# Nanobody mutations at the interface with a Pedobacter DUF4369 protein

The target is a DUF4369 domain-containing protein from an unclassified Pedobacter.

Target sequence: MKFLSTIIFLCFATSAFSQTGKMFKGTINNTNKVTLYLQNTDQGTHADRILGVYKYDNQQQYILLNGYLNDKGNIVLVEQASPNFSGVFFGTLKANEIKGKWISADQTKTYPFQLQEIKANASQKELFDKAIVNKANEFSNY

Starting nanobody (the binder), numbered sequentially along the chain: QVQLVESGGGLVQAEGSLRLSCLVSGDTSSVISMGWYRQAPGKQREFVARISYLGKLSYADSVRGRFTISKDNSKKTLYLQMGSLQPEDTAVYYCRLAMGREYWGQGTQVTVSS

Predicted structure:
């Protein structure tokens, strides 16, 4: 069983590659504070397919996000709620800031949003990585 | 207002290796993605490798497993490590940045002899 200890040390040596996701903080509707975490999905295309979650800072629930980012900085993120979507972020990424409008699925509400990238430690990233997996599993149909 | 300067090209024998560098100067605060393209004589410029905003690495099928893209933010330098080079890799290699619009370097020649 001592060979497992050596393998574990090799795994720690690769922790510098864990910068796959980016965390943002900001507001929806000017006052509602949110935290948002985005990562790429599987490779296989040149498009930046995005998977993520966000939450209201005063709530425990995560909301799953699916979207795309292009090289011009245009970003779209669709909320995935059971079993449909509840709203869409349309925005522009510039200087590590995402700004734009959140539009409800029924189009009766349109709110400004503004998000700035923050540094996240490994524990925060792990928490949000698990939230992505958990939320994605809630929508799986097996 | 950015400038891209490629270096590290040259003549190399088949199965050899080269490392290309792209030094970036100017304001890089709005970089969305960065990558490498190449253009062989008589052909259109083609995609080689890219780093996305979120750090995903992407490669053309023809170079996957042989080339590695990386960056060093402290040196403002983008790299392309090229291994197992073949004559069909002969081309001018260009560095590209996307910052809402595209910025290109002047290119560096890579020639692979058999």
């Amino acid at each position: 069983m001592k060979f497992l200890s050596t393998i574990i040390f090799l795994c720690f040596a690769t922790s510098a590659f864990s910068q796959t996701g980016k965390m943002f903080k900001g507001t929806i509707n000017n006052t509602n504070k949110v935290t948002l975490y985005l990562q790429n999905t599987d490779q296989g295309t040149h498009a930046d397919r995005i998977l993520g979650v966000y939450k209201y800072d005063n709530q425990q629930q995560y909301i799953l996000l699916n979207g795309y980012l292009n090289d011009k900085g245009n970003i779209v993120l669709v909320e995935q709620a059971s079993p449909n979507f509840s709203g869409v972020f349309f925005g522009t990424l510039k200087a590590n800031e995402i700004k734009g409008k959140w539009i409800s699925a029924d189009q009766t509400k349109t709110y400004p949003f503004q998000l700035q990238e923050i540094k996240a430690n490994a524990s925060q990233k792990e928490l949000f990585d698990k939230a992505i997996v958990n939320k994605a599993n809630e929508f799986s149909n097996y | 207002q950015v400038q891209l300067v490629e270096s590290g090209g040259g003549l190399v024998q088949a199965e050899g290796s080269l490392r290309l560098s792209c030094l970036v100067s100017g304001d890089t605060s709005s970089v969305i993605s960065m990558g490498w393209y190449r253009q062989a004589p008589g052909k259109q410029r083609e995609f080689v490798a890219r780093i996305s905003y979120l750090g995903k690495l992407s490669y053309a099928d023809s170079v996957r497993g042989r080339f590695t893209i990386s960056k060093d933010n402290s040196k403002k330098t983008l790299y392309l490590q090229m291994g197992s080079l073949q004559p069909e890799d002969t081309a001018v290699y260009y560095c590209r940045l996307a910052m809402g619009r595209e910025y290109w370097g002047q290119g560096t020649q890579v020639t692979v002899s058999s």

All structures and outcomes here are computed predictions, with no binding measurements behind them.

## 1. Arg50 to Phe, Tyr53 to Met, Leu54 to Ile

With these three CDR2 mutations, the modelled interface deteriorates sharply. In the starting binder, Arg50 forms salt bridges with target Asp48 and Asp71, Tyr53 hydrogen-bonds to target Asn96, and Leu54 lies against target Leu38 and Ile50. The mutant cannot be placed reliably. Losing the charge pairing is a plausible cause, but the mutations are not separated. The starting design remains the reference.

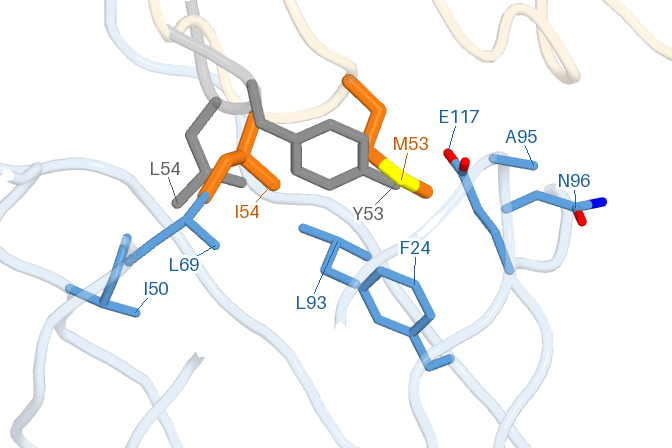
Tyr53 to Met and Leu54 to Ile near target Ile50, Leu69, Leu93 and Asn96, with old side chains gray, new ones orange and target residues blue. Each close-up shows one of several predicted models, with close polar atoms joined by dashes; the discussion ignores those that don't recur across predictions.

## 2. Leu54 to Phe

The modelled interface improves when CDR2 Leu54 becomes Phe. Both side chains meet target Lys22, Leu38, Gln39, Asn40 and Ile50, so the larger ring probably fills this partly hydrophobic site better. Elsewhere, binder Tyr37 gains a hydrogen bond to target His46, and binder Arg50 bonds to the backbone of target Gly44 and Thr45. This design becomes the reference.

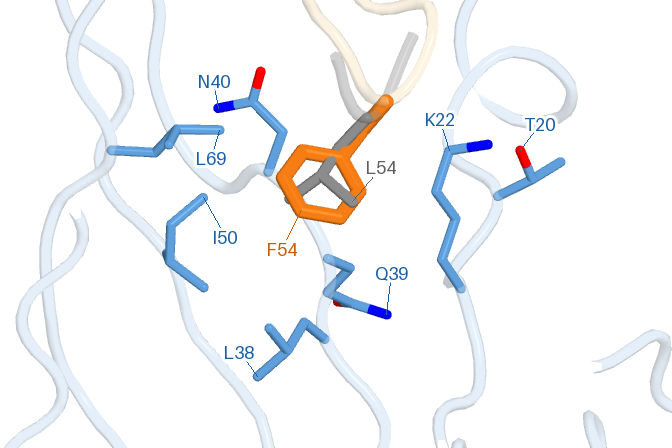
Leu54 to Phe beside target Lys22, Leu38, Asn40 and Ile50.

## 3. Ile32 to Leu, Ser58 to Asp, Tyr59 to Thr

Together, these mutations make the modelled interface deteriorate. In CDR1, Leu32 keeps contact with target Asp71 and Leu93 but loses Gly73. In CDR2, Ser58 rests against target Gln43, whereas Asp58 brings a negative charge near target Asp48, and Thr59 gives up a faint contact with target Gln43. Repulsion may contribute, although its share is unknown. The reference stands.

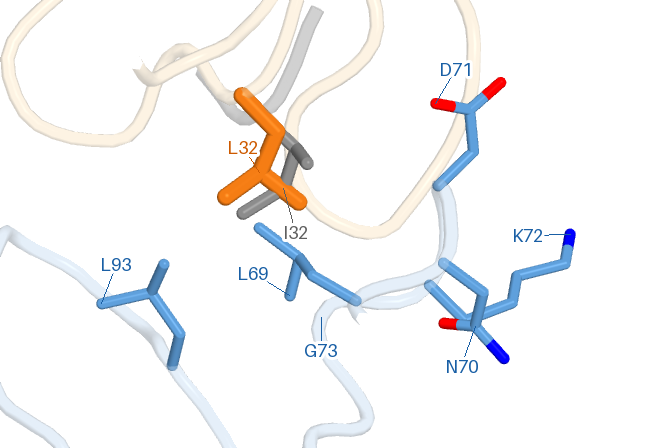
Ile32 to Leu beside target Asp71, Gly73 and Leu93.

## 4. Ser29 to Gly, Tyr59 to Trp, Arg96 to Gly

The modelled interface deteriorates with this combination. Binder positions 29 and 59 are marginal to the interface before and after. CDR3 Arg96, however, forms a salt bridge with target Asp71 and a hydrogen bond with target His46, and glycine supplies neither. That loss is the likeliest explanation, though it is not tested alone. None of the mutations is kept.

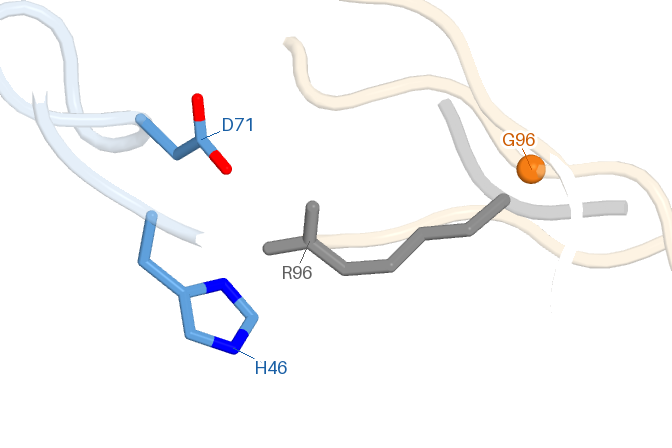
Arg96 to Gly near target His46 and Asp71.

## 5. Ile32 to Thr

Replacing CDR1 Ile32 with Thr causes the modelled interface to deteriorate. Isoleucine nestles against target Asp71, Gly73 and Leu93, and the smaller, polar threonine trades this for a hydrogen bond to the Asp71 backbone. Binder Ser29 and Ser30 also gain bonds to the backbone of target Ala95. The added hydrogen bonds apparently do not make up for the lost nonpolar fit, and Ile32 stays.

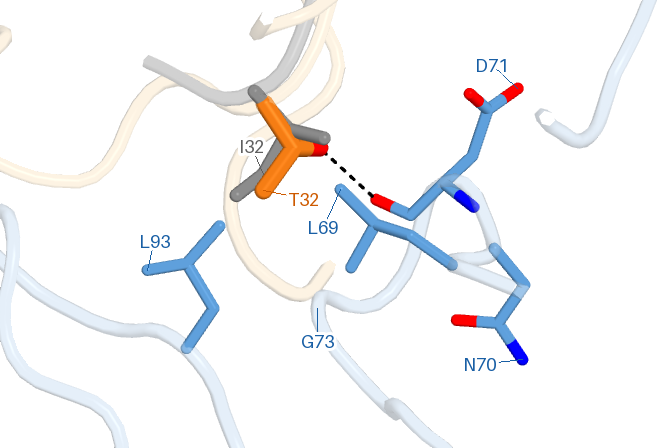
Ile32 to Thr beside target Leu69, Asp71, Gly73 and Leu93.

## 6. Ser58 to Lys

Lysine in place of CDR2 Ser58 improves the modelled interface. Serine meets only target Gln43, while lysine extends to target Gly44 and hydrogen-bonds to the Gln43 backbone. Its reach probably helps, and a positive charge may suit a position where aspartate sits close to target Asp48 in round 3. Lys58 joins Phe54 in the reference.

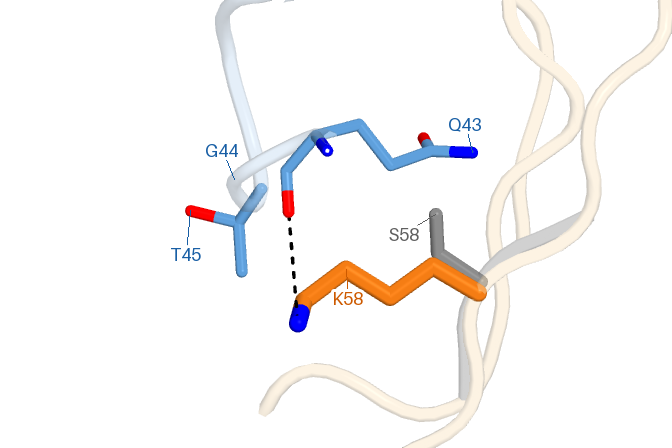
Ser58 to Lys beside target Gln43, Gly44 and Thr45.

## 7. Leu57 to Ile

Changing CDR2 Leu57 to Ile leaves the modelled interface essentially unchanged. Either side chain only grazes target Gln43, so a difference in branching presumably has little to act on. The reference keeps Leu57.

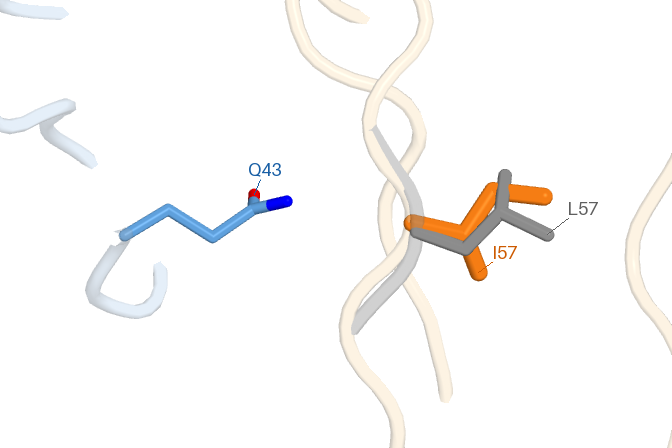
Leu57 to Ile near target Gln43.

## 8. Ser29 to Glu, Ile32 to Leu, Tyr53 to Arg

A large deterioration of the modelled interface follows these mutations. Binder Glu29 remains peripheral, and Leu32 adds target Lys72 to the contacts of isoleucine. Binder Tyr53 lies against target Lys22, Leu69 and Leu93 and hydrogen-bonds to target Asn96 and Glu117. Arg53 gains a salt bridge with Glu117 but loses Lys22 and Leu69. The missing ring may matter more than the new charge pair, although the other mutations could contribute. The reference is retained.

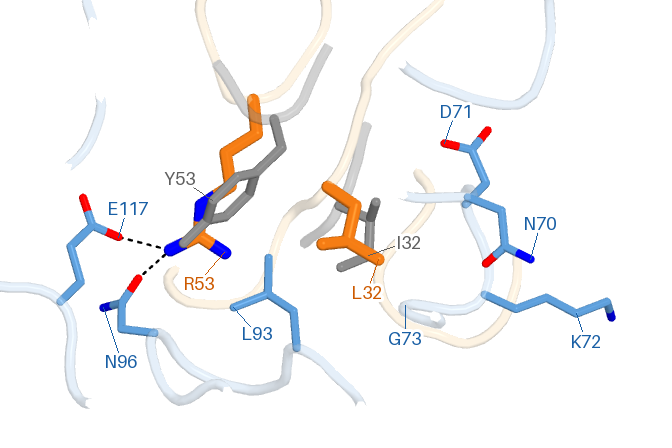
Tyr53 to Arg and Ile32 to Leu near target Asp71, Leu93, Asn96 and Glu117.

## 9. Ser33 to Gln

When CDR1 Ser33 becomes Gln, the modelled interface deteriorates severely. The serine hydroxyl hydrogen-bonds to target Asp71, whereas glutamine only brushes target Asp48 and Asp71. The bond from binder Tyr37 to target His46 also disappears, as does the contact of binder Phe47 with target Thr45. Glutamine seems too long for this spot and may disturb its surroundings. Ser33 stays.

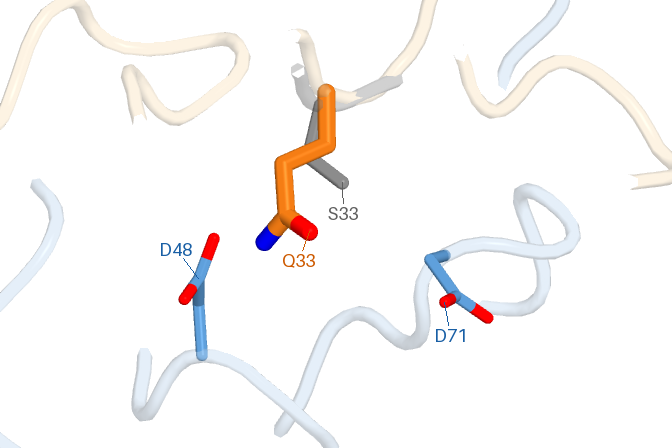
Ser33 to Gln near target Asp48 and Asp71.

## 10. Lys56 to Gly, Leu57 to Ile, Met99 to Gln

This set of mutations improves the modelled interface. In CDR2, Gly56 largely gives up the contacts of lysine with target Asn40 and Gln43. Binder position 57 and CDR3 position 99 remain only lightly engaged, with target Gln43 and Asp71 respectively. Elsewhere, binder Ser30 reaches target Lys94 and binder Ile32 reaches target Leu69, while some other contacts lapse.

The contacts offer no clear explanation. Ile57 alone is neutral in round 7, and the effects of Gly56 and Gln99 are not separated. All three enter the reference.

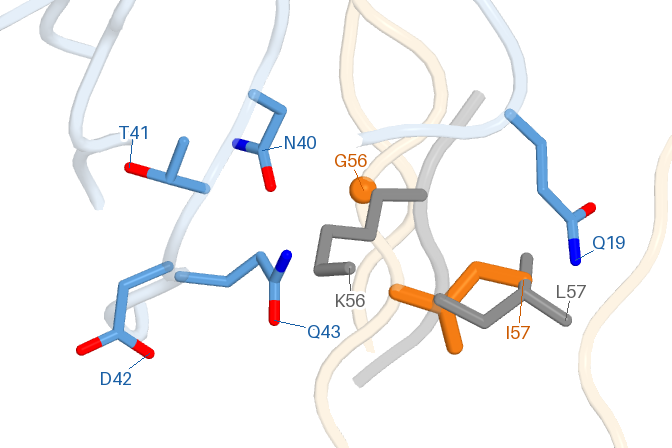
Lys56 to Gly and Leu57 to Ile near target Asn40, Asp42 and Gln43.

## 11. Ser52 to Arg

Arginine in place of CDR2 Ser52 makes the modelled interface deteriorate steeply. Serine hydrogen-bonds to target Asp48, while arginine forms salt bridges with target Asp48 and Asp71 and bonds to the backbone of target Gly44 and Thr45. Binder Arg50 already uses these partners, however, and binder Ser33, Tyr37 and Phe47 all lose contacts. Another bulky cation probably crowds an occupied site. The mutation is discarded.

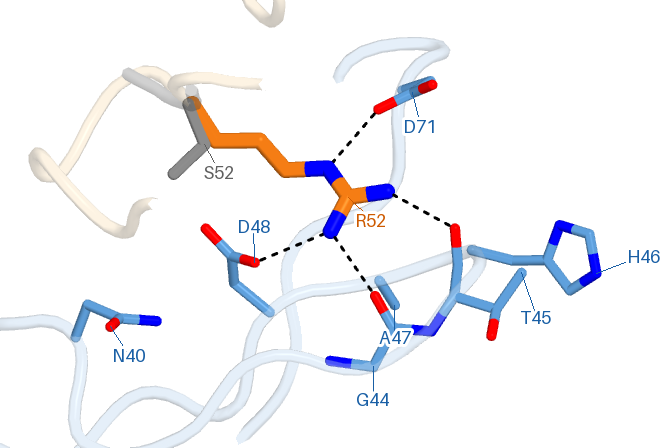
Ser52 to Arg beside target Gly44, Thr45, Asp48 and Asp71.

## 12. Phe54 to Leu, Ile57 to Leu, Gln99 to Met

Restoring these starting residues causes the modelled interface to deteriorate. Binder Leu54 still meets target Lys22, Ile50 and Leu69 but loses Phe24, Leu38 and Asn40. Binder Leu57 gains a hydrogen bond from its backbone to target Gln43, and Met99 remains peripheral. Given round 2, removal of the ring is the probable cause, though position 99 may play a part. The reference holds.

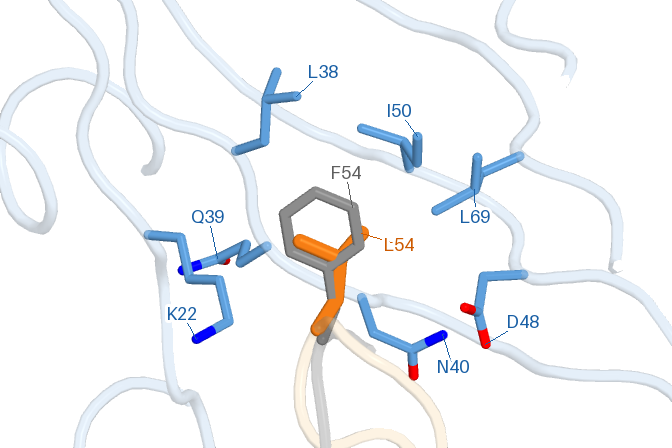
Phe54 to Leu beside target Lys22, Leu38, Ile50 and Leu69.

## 13. Ile32 to Leu, Phe54 to Trp, Arg96 to Phe

The modelled interface deteriorates under these mutations, and the binder shifts on the target. Binder Leu32 exchanges target Leu69 for Lys72. Binder Trp54 gains a hydrogen bond to target Asp48 but loses target Phe24, and binder Phe96 cannot maintain the salt bridge with target Asp71. Either the larger ring or the lost charge could underlie the shift, and no mutation can be singled out. None is carried forward.

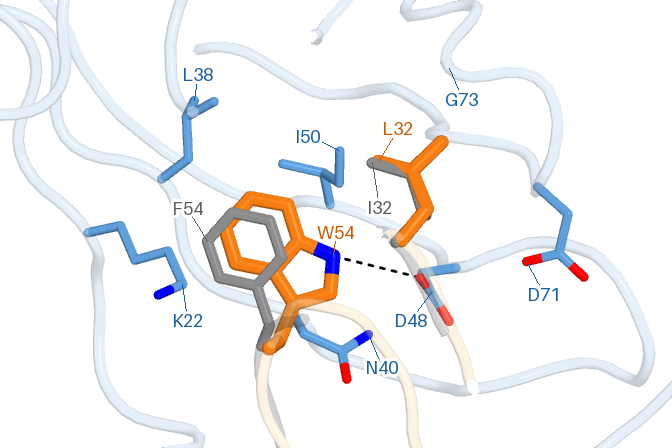
Phe54 to Trp and Ile32 to Leu near target Leu38, Asp48, Ile50 and Asp71, with the old binder laid onto the new pose.

## 14. Ser30 to Met

With Met in place of CDR1 Ser30, the modelled interface deteriorates. Serine touches target Lys94 and hydrogen-bonds to the backbone of target Ala95. Methionine contacts both residues but has no hydroxyl, and the bond is lost. A small polar side chain appears better suited to this target loop, and Ser30 stays.

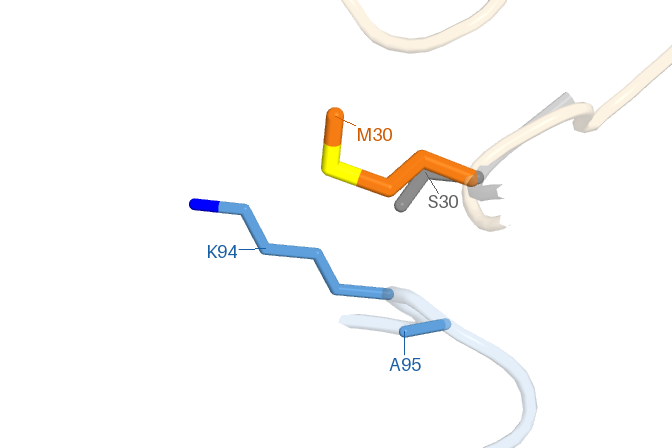
Ser30 to Met beside target Lys94 and Ala95.

## 15. Tyr53 to Thr

Shortening CDR2 Tyr53 to Thr leads the modelled interface to deteriorate. Threonine keeps contact with target Lys22 but loses Leu93 and the hydrogen bonds to Asn96 and Glu117. Neighbouring binder Phe54 also loses target Phe24. Tyrosine seems to work by combining a flat ring with a far-reaching hydroxyl, which the Met and Arg of earlier rounds also lack. The reference is unchanged.

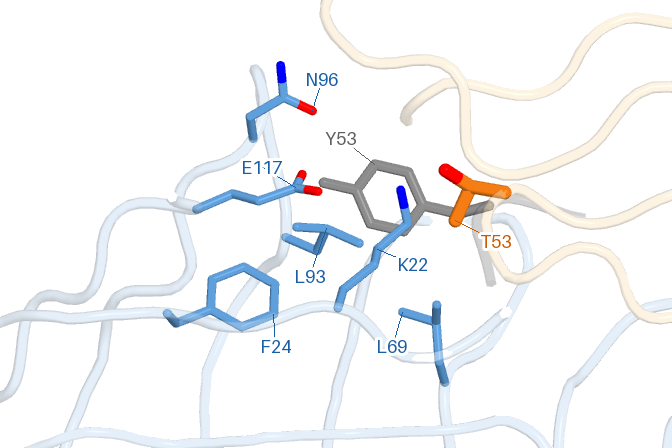
Tyr53 to Thr near target Lys22, Leu93, Asn96 and Glu117.

## Final design

The best design is the reference from round 10, which carries Leu54 to Phe, Lys56 to Gly, Leu57 to Ile, Ser58 to Lys and Met99 to Gln. Its modelled interface is confidently predicted and greatly improved over the start.

Final sequence: QVQLVESGGGLVQAEGSLRLSCLVSGDTSSVISMGWYRQAPGKQREFVARISYFGGIKYADSVRGRFTISKDNSKKTLYLQMGSLQPEDTAVYYCRLAQGREYWGQGTQVTVSS

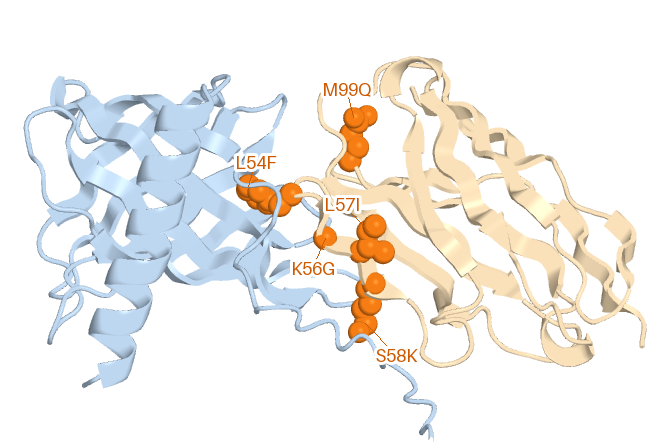
The whole final complex, with the target pale blue, the binder pale orange and side chains that differ from the start as orange spheres.

## What the target wants from a binder

The predictions favor meeting target Asp48 and Asp71 with binder Arg50 and Arg96, although neither arginine is mutated alone. Around these charges they favor small hydrogen-bonding side chains, Ser33 and Ser52, while framework Tyr37 and Phe47 engage target His46 and Thr45.

On the more hydrophobic surface, the predictions favor Phe54 against target Phe24, Leu38 and Ile50, Ile32 against target Leu69 and Leu93, and Tyr53 reaching target Asn96 and Glu117. At the edges, they favor a long, positive Lys58 along target Gln43 to Thr45 and a small, polar Ser30 beside target Ala95. Binder position 57 accepts Leu or Ile.

The predictions argue against enlarging the binder's serines at 30, 33 and 52, and against trading the fit of Ile32 or Tyr53 for smaller polar residues. Less certainly, they disfavor removing either arginine or placing an acid at binder position 58. Added hydrogen bonds or salt bridges do not improve the modelled interface here when they come at the expense of well-fitted existing contacts.